# Designing a minibinder against a Wielerella bovis glutaredoxin family protein

Our target is a glutaredoxin family protein from Wielerella bovis, or possibly one domain of it.

Target sequence: MKKSSIMLFISLAMFACSSEVSYKTEDVQALAQSVKAHEITLYGTADCIYCTQAKQWLNQNQFAFTDCDINNNAQCAAQFKHHQGYGTPLIVIQRHGKQHIMRNGFDSDEFLLALQSGK

Starting binder: DDDLIERYYEITLMLLIEKLLKAGVSAFSIYLLAEKYYEMVIDIIEREIDDEEEAEELKRRIRRRHKKIMKDLLEYVRRRRRRRGGFHKFRLNQ

Predicted starting complex, target first:
Amino acid sequence: MKKSSIMLFISLAMFACSSEVSYKTEDVQALAQSVKAHEITLYGTADCIYCTQAKQWLNQNQFAFTDCDINNNAQCAAQFKHHQGYGTPLIVIQRHGKQHIMRNGFDSDEFLLALQSGK
Amino acid sequence: DDDLIERYYEITLMLLIEKLLKAGVSAFSIYLLAEKYYEMVIDIIEREIDDEEEAEELKRRIRRRHKKIMKDLLEYVRRRRRRRGGFHKFRLNQ
């Protein structure tokens, strides 16, 4: 009975969860409060509209990050090449002993998921 | 049967994720929902299995499957990203 009941309860849990589908602003804000600037590095250039858009999103959601201009900082340029960058923005997330590299621009879903990786 | 329960969890979570992705729900919203579902299933196991060692082993199996599925979700989001734009590709000999 107990193990049969477990599968029934799991089915009920799945049904209950399927009716709740959105994250809230406070979930993102709570995550942002847990992140340190050194854990997020954005490599970009001053004339990069997608870099500007990514930074705007980060600032609006109160995420700390390190802004690394690859045209005006030799160390940033070297790091960008080390991460095999081939365009901007390139975002490196270093959290929970793991590194996640977004080489194809900024996406908020990928960013938020990557911040949880390694927990 | 721990294998059956573990498999059922995996299948139900994968179906939930697939349904929500097709409905256009954000991947982060799906992640948060999957975490809630995981916690509910862990709670069910703790309440319904009397043998402490058996319960801990099943929870370990569920956690392993959950982590794999969440990793697969991140990789799915990463792969679809390559086709959406929002990126300035440099020439190779910069």
């Amino acid at each position: 009975m107990k193990k049969s009941s477990i599968m029934l309860f799991i089915s009920l849990a799945m049904f209950a969860c399927s009716s709740e589908v959105s994250y809230k602003t406070e979930d993102v804000q709570a995550l942002a409060q847990s992140v340190k600037a050194h854990e997020i590095t954005l490599y970009g250039t001053a004339d990069c509209i997608y870099c500007t858009q990514a930074k705007q999103w980060l600032n609006q959601n109160q995420f700390a990050f390190t802004d690394c201009d690859i045209n005006n900082n030799a160390q940033c340029a070297a790091q960008f090449k080390h991460h095999q960058g081939y365009g901007t923005p390139l975002i490196v997330i270093q959290r929970h002993g793991k590194q996640h590299i977004m080489r194809n621009g900024f996406d908020s879903d990928e960013f938020l998921l990557a911040l949880q990786s390694g927990k | 049967d721990d294998d059956l329960i573990e498999r059922y969890y995996e299948i139900t979570l994968m179906l939930l994720i697939e349904k929500l992705l097709k409905a256009g729900v954000s991947a982060f919203s799906i992640y948060l929902l999957a975490e809630k579902y995981y916690e509910m299933v862990i709670d069910i196991i703790e309440r319904e299995i009397d043998d402490e060692e058996e319960a801990e082993e099943l929870k370990r199996r569920i956690r392993r499957r959950h982590k794999k599925i969440m990793k697969d979700l991140l990789e799915y989001v990463r792969r679809r990203r390559r086709r959406r734009g929002g990126f300035h590709k440099f020439r190779l000999n910069q």

Every structure and every effect on binding that follows is a computer prediction, not a measurement.

## Round 1: L4E

In the L4E variant, predicted recognition of the target is about equal to that of the starting design. Leu4, in the binder's first helix, rests against target Met7, while glutamate only grazes it. That hydrophobic contact seems to matter little, and we keep leucine.

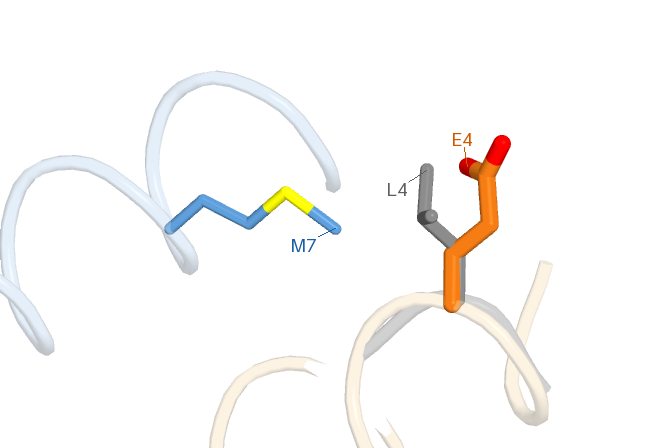
L4E beside target Met7, with the old side chain gray, the new one orange and target residues blue. Each close-up shows one of several predicted models, with close polar atoms joined by dashes; some don't hold up in repeat predictions, and the text doesn't count them.

## Round 2: F87E

Here we model F87E, and it appears to leave binding essentially unaffected. Phe87, in the binder's tail, lies against target residues including Tyr86 and Asn104. Glutamate finds no lasting partner, and binder His88 loses its backbone hydrogen bond to target Thr88. These tail contacts look dispensable, but with nothing gained, Phe87 stays.

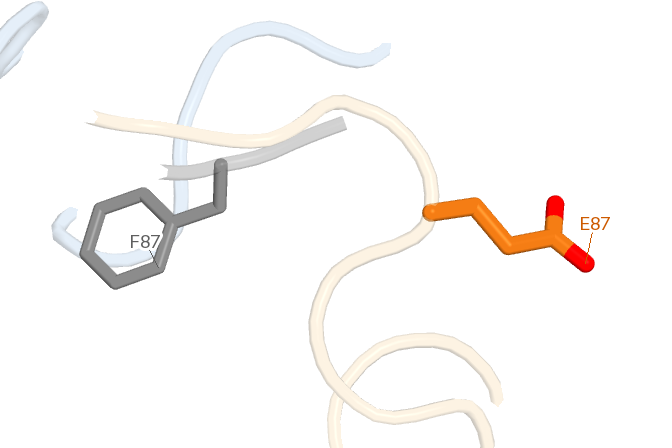
F87E, with the old binder laid onto the new pose and no target residue near enough to draw.

## Round 3: F28V, S29D and F90W

According to the prediction, F28V, S29D and F90W make the binder far worse at holding the target. In the binder's second helix, Phe28 sits among target Tyr23, Leu31 and Leu112, and Ser29 hydrogen-bonds to the backbone of target Tyr23. In the tail, Phe90 meets target Phe80 and Tyr86. The variant cannot be placed reliably. Shrinking a hydrophobic anchor could be responsible, but so could either other mutation, and we keep none.

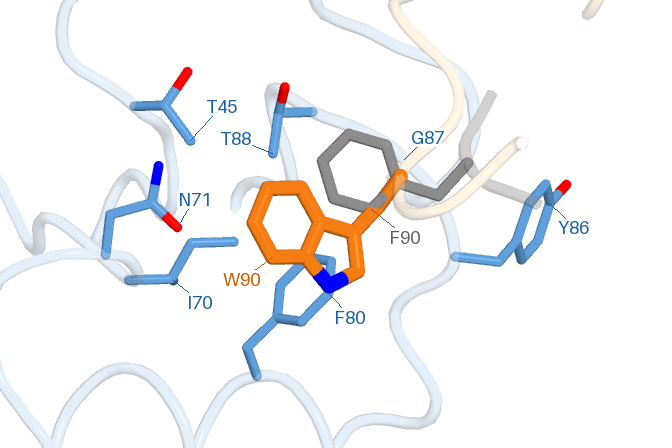
F90W among target residues including Ile70, Phe80 and Tyr86.

## Round 4: F28Y, I44H and K89G

Given F28Y, I44H and K89G, the binder is expected to bind better. Tyr28 keeps a ring against target Tyr23 and Leu112, gives up Leu31, and adds a hydrogen bond to Gln116. His44, farther along the second helix, retains target Ile6 and Phe9 but loses Ile10. In the tail, Gly89 only brushes target Tyr86, where lysine made firmer contact.

The new hydrogen bond is an appealing explanation, but we cannot separate the three mutations. Together they become the running best.

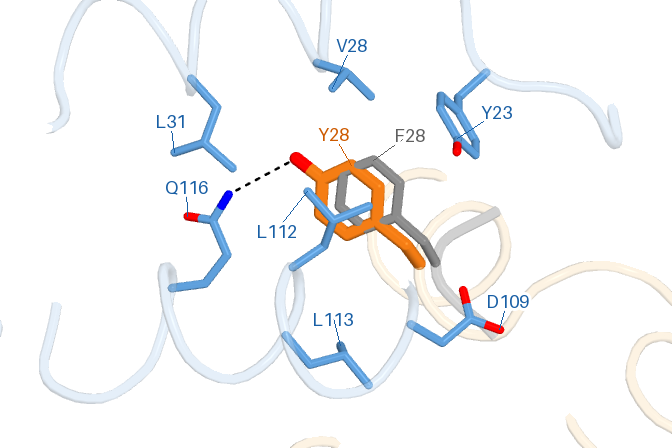
F28Y with target residues including Tyr23, Leu112 and Gln116.

## Round 5: A27Y

Here is the computed call for A27Y: binding is sharply down. Binder Ala27, at the start of the second helix, nestles against target Asp109 and hydrogen-bonds to it through the backbone. With tyrosine, no trustworthy arrangement emerges. Such a close approach probably leaves no room for a ring, so alanine stays.

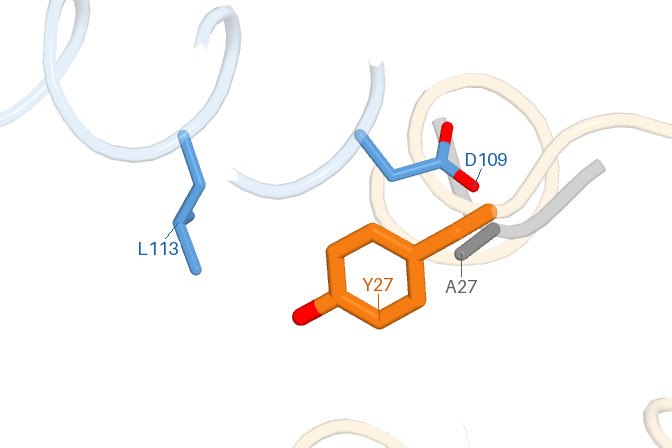
A27Y beside target Asp109 and Leu113.

## Round 6: T12L, L32W and H44I

Should T12L, L32W and H44I be made, recognition is predicted to deteriorate. Leu12, in the first helix, touches target Ile10 and Met14 just as threonine did. In the second helix, Trp32 keeps target Asp27 but loses Tyr23, and Ile44 keeps Phe9 but loses Ile6. Poorer packing may explain the result, though no single mutation can be blamed. We drop all three.

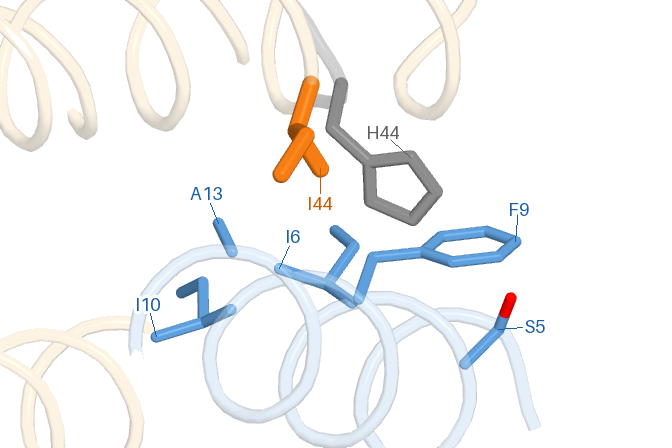
H44I with target residues including Ile6, Phe9 and Ile10.

## Round 7: A27Q

In the A27Q variant, predicted recognition is much poorer than in the running best. Glutamine could in principle hydrogen-bond to target Asp109, yet the complex becomes too uncertain to interpret. With both a ring and a flexible polar chain failing at binder position 27, size is the likely problem. We keep alanine.

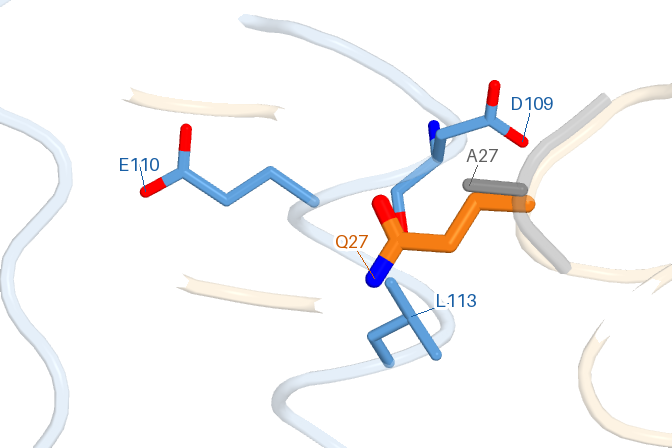
A27Q near target Asp109, Glu110 and Leu113, with the variant laid onto the earlier pose.

## Round 8: L73V

Now we model L73V, and it appears to impair binding severely. Leu73, in the binder's third helix, leans on target Leu113, which the shorter valine scarcely reaches. Binder Leu20 also loses target Val21. Being hydrophobic seems insufficient here without the length to cross the gap, so leucine stays.

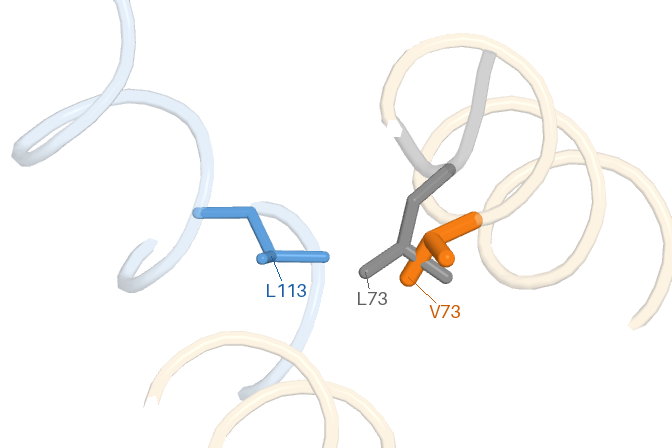
L73V opposite target Leu113.

## Round 9: L33I

According to the prediction, L33I makes the binder better at holding the target. In the running best, Leu33 of the second helix touches target Cys17, and isoleucine reaches Glu20 as well. Binder Leu16 and Lys19 pick up target Cys17 and Ser18, respectively, and binder Ser29 regains its hydrogen bond to the Tyr23 backbone, although some contacts elsewhere go. Branching nearer the backbone may seat both helices more snugly. We carry L33I forward.

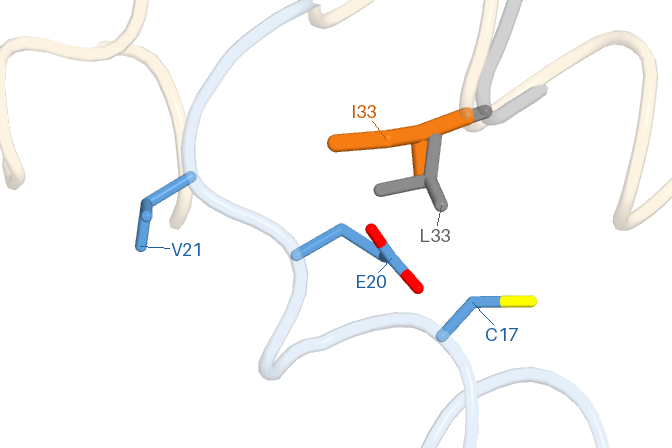
L33I with target Cys17, Glu20 and Val21.

## Round 10: S29I, Y31D and L74K

If the binder is given S29I, Y31D and L74K, it is expected to bind far worse. Ser29 sits against target Ser22 and Tyr23, while Tyr31 and the third helix's Leu74 both cover target Leu113. The variant has no dependable placement. Putting charges around an exposed leucine could be costly, as could losing the serine hydroxyl, but these effects are entangled. None of the mutations is kept.

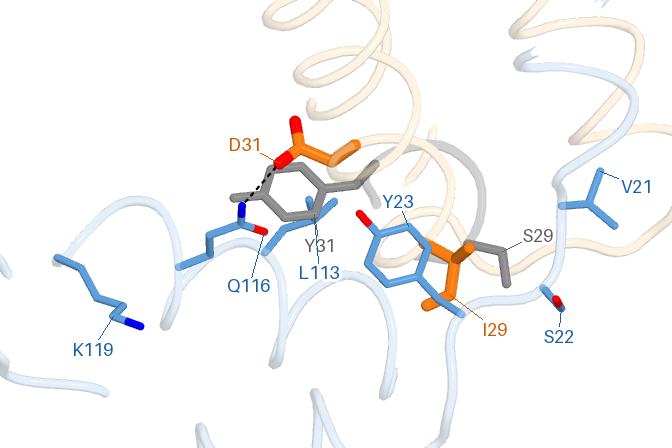
S29I and Y31D with target residues including Tyr23, Leu113 and Gln116.

## Round 11: L4R, S29T and L73R

The computed call for L4R, S29T and L73R is that binding is steeply down. The arginines let go of target Met7 and Leu113, and Thr29 touches target Tyr23 and Lys24 without serine's hydrogen bond. The binder shifts, and its Tyr28 loses target Tyr23 and the bond to Asp109. Round 8 makes position 73 a suspect, without clearing the others. We discard the set.

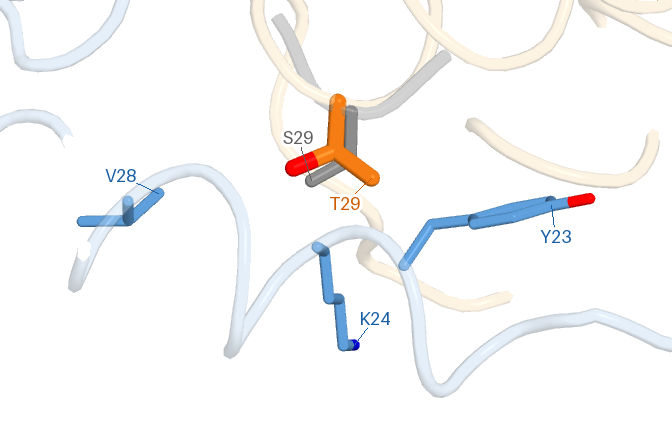
S29T near target Tyr23, Lys24 and Val28, with the old binder laid onto the new pose.

## Round 12: R82A

Should R82A be made, predicted recognition continues much as before. Arginine and alanine at this tail position both only skim target Asn104, so the charge apparently contributes little. The running best stands.

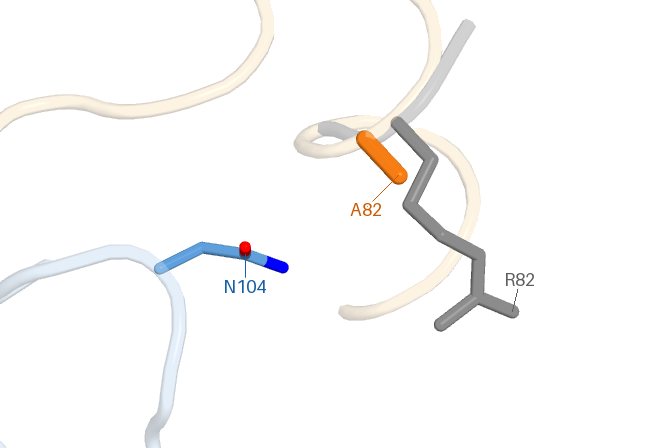
R82A near target Asn104.

## Round 13: Y37W

In the Y37W variant, modelled recognition is poorer than in the running best. Both rings, midway along the second helix, contact target Ile10, Ala13, Met14 and Cys17 and hydrogen-bond to the Ile10 backbone. Those contacts do not explain the drop. However, binder Leu16, Lys19 and Ser29 lose target contacts, so the larger ring may nudge its neighbors away. Tyrosine stays.

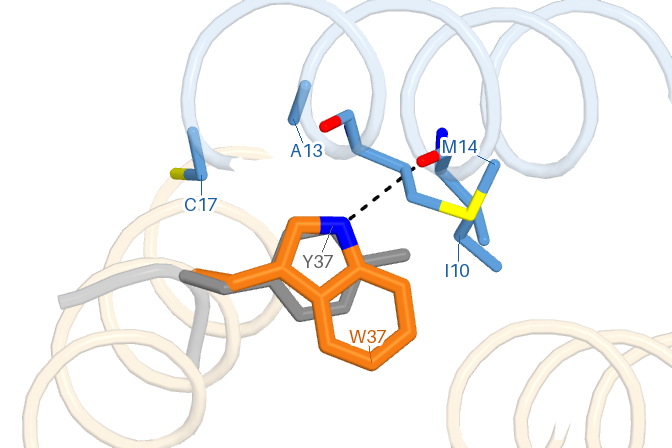
Y37W against target Ile10, Ala13, Met14 and Cys17.

## Round 14: A27N, R78L and R81K

This time we model A27N, R78L and R81K, which appear to impair binding greatly. Asn27 adds a hydrogen bond to target Asp109. Leu78, in the third helix, keeps target His100 but loses arginine's salt bridge to Glu110. Just beyond, Lys81 pairs with target Asp107 and Asp109, where arginine paired with Asp107 and Glu110.

Meanwhile, binder Tyr28 loses its bond to target Gln116, and Tyr31 leaves Leu113. This fits crowding at position 27, though the cause is not isolated. We keep none of these.

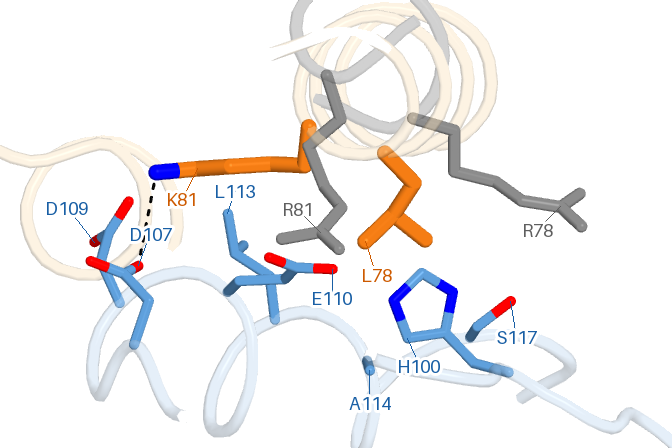
R81K and R78L near target His100, Asp107, Asp109 and Glu110, with the old binder laid onto the new pose.

## Round 15: D2N, R47I and V77R

According to the prediction, D2N, R47I and V77R make the binder much worse at holding the target. Binder Asp2 forms a salt bridge with target Lys3, Arg47 hardly meets target Phe9, and Val77 fits against target Glu110 and Leu113. The variant's position is left in doubt. Arginine may be too bulky at 77 despite the nearby acid, or the missing salt bridge may matter. The running best is unchanged.

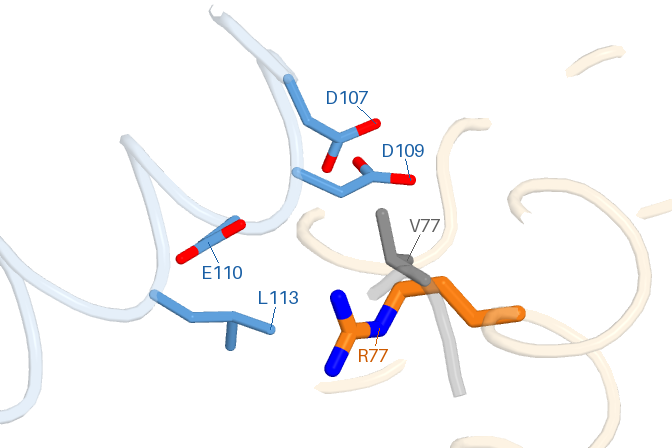
V77R with target Asp107, Asp109, Glu110 and Leu113.

## Round 16: K67W

Given K67W, the binder is predicted to bind worse. Lys67, in the third helix, only just reaches target Lys119, and tryptophan makes no consistent contact. The interface offers no clear explanation, and we keep lysine.

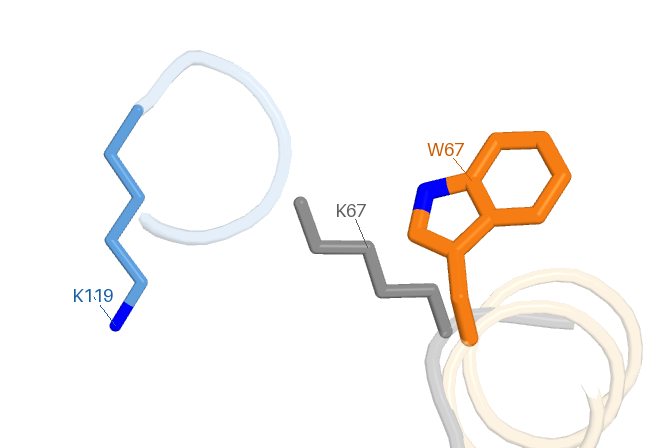
K67W near target Lys119.

## Round 17: R78S

Here is the computed call for R78S: binding is up. Binder Arg78 lies against target His100 and forms a salt bridge with Glu110, whereas serine simply hydrogen-bonds to Glu110. A short polar group may satisfy that acid without immobilizing a long, flexible chain, and leucine in round 14 could offer no such bond. We carry R78S forward.

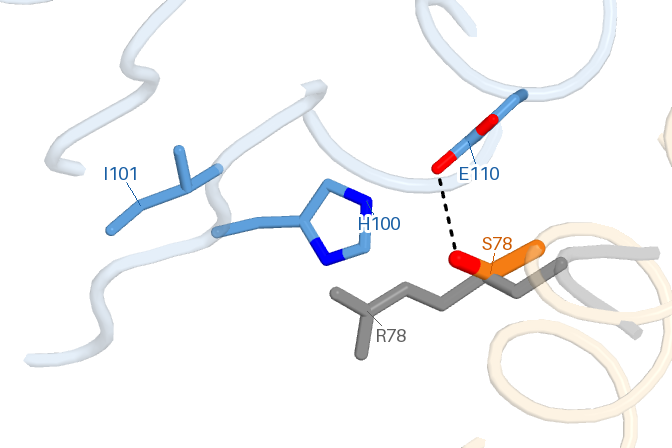
R78S with target His100, Ile101 and Glu110.

## Round 18: D1S

Should D1S be made, recognition is predicted to remain about the same. Asp1, at the binder's tip, only glances off target Lys3, and serine has no regular partner. There seems little to lose or gain, so aspartate stays.

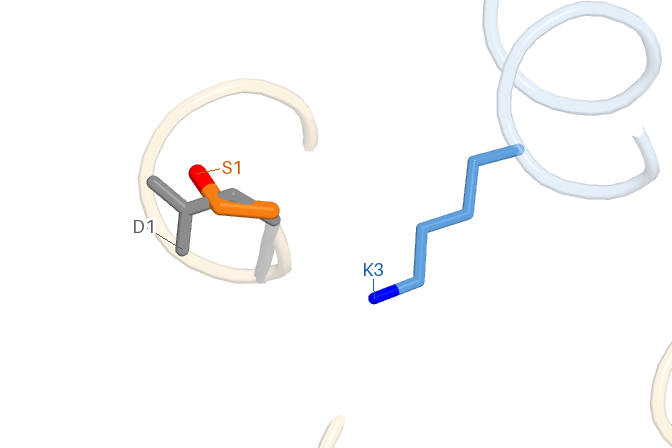
D1S near target Lys3.

## The resulting design

Our best design carries F28Y, L33I, I44H, R78S and K89G. Its predicted binding is far better than the starting design's, and its interface is modelled with confidence.

Final binder: DDDLIERYYEITLMLLIEKLLKAGVSAYSIYLIAEKYYEMVIDHIEREIDDEEEAEELKRRIRRRHKKIMKDLLEYVSRRRRRRGGFHGFRLNQ

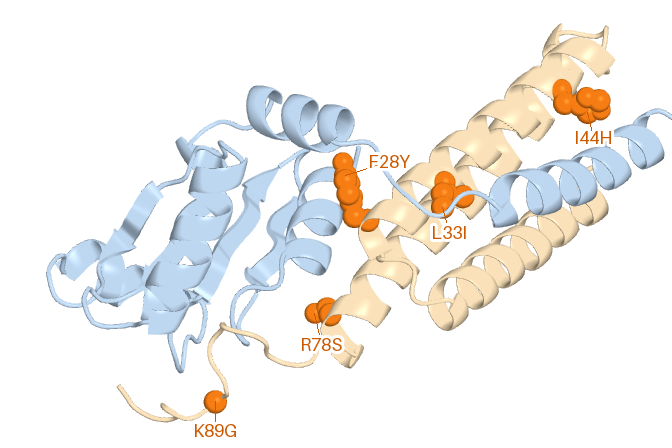
The final complex, with the target pale blue, the binder pale orange and the mutated side chains as orange spheres.

## What this target wants

Along the target's helix from Ile6 to Cys17, the predictions favor close, largely hydrophobic packing from the binder's first two helices. Isoleucine beats leucine at binder position 33, and tyrosine beats tryptophan at 37. Binder His44, which hydrogen-bonds to target Ser5 in the final model, is supported only in combination with other mutations.

Around target Asp109 and Leu113, the predictions favor the binder's tiny Ala27, an aromatic ring at 28 and the reach of Leu73, flanked by Tyr31, Leu74 and Val77. Target Glu110 is better served by serine than arginine at binder position 78. Ser29 is worth keeping, although its replacements were never tried alone.

Binder positions 1, 4, 82 and 87 look tolerant. The changes to avoid are enlarging position 27, shortening 73, putting tryptophan at 37 or 67 and, more tentatively, placing charges against target Leu113.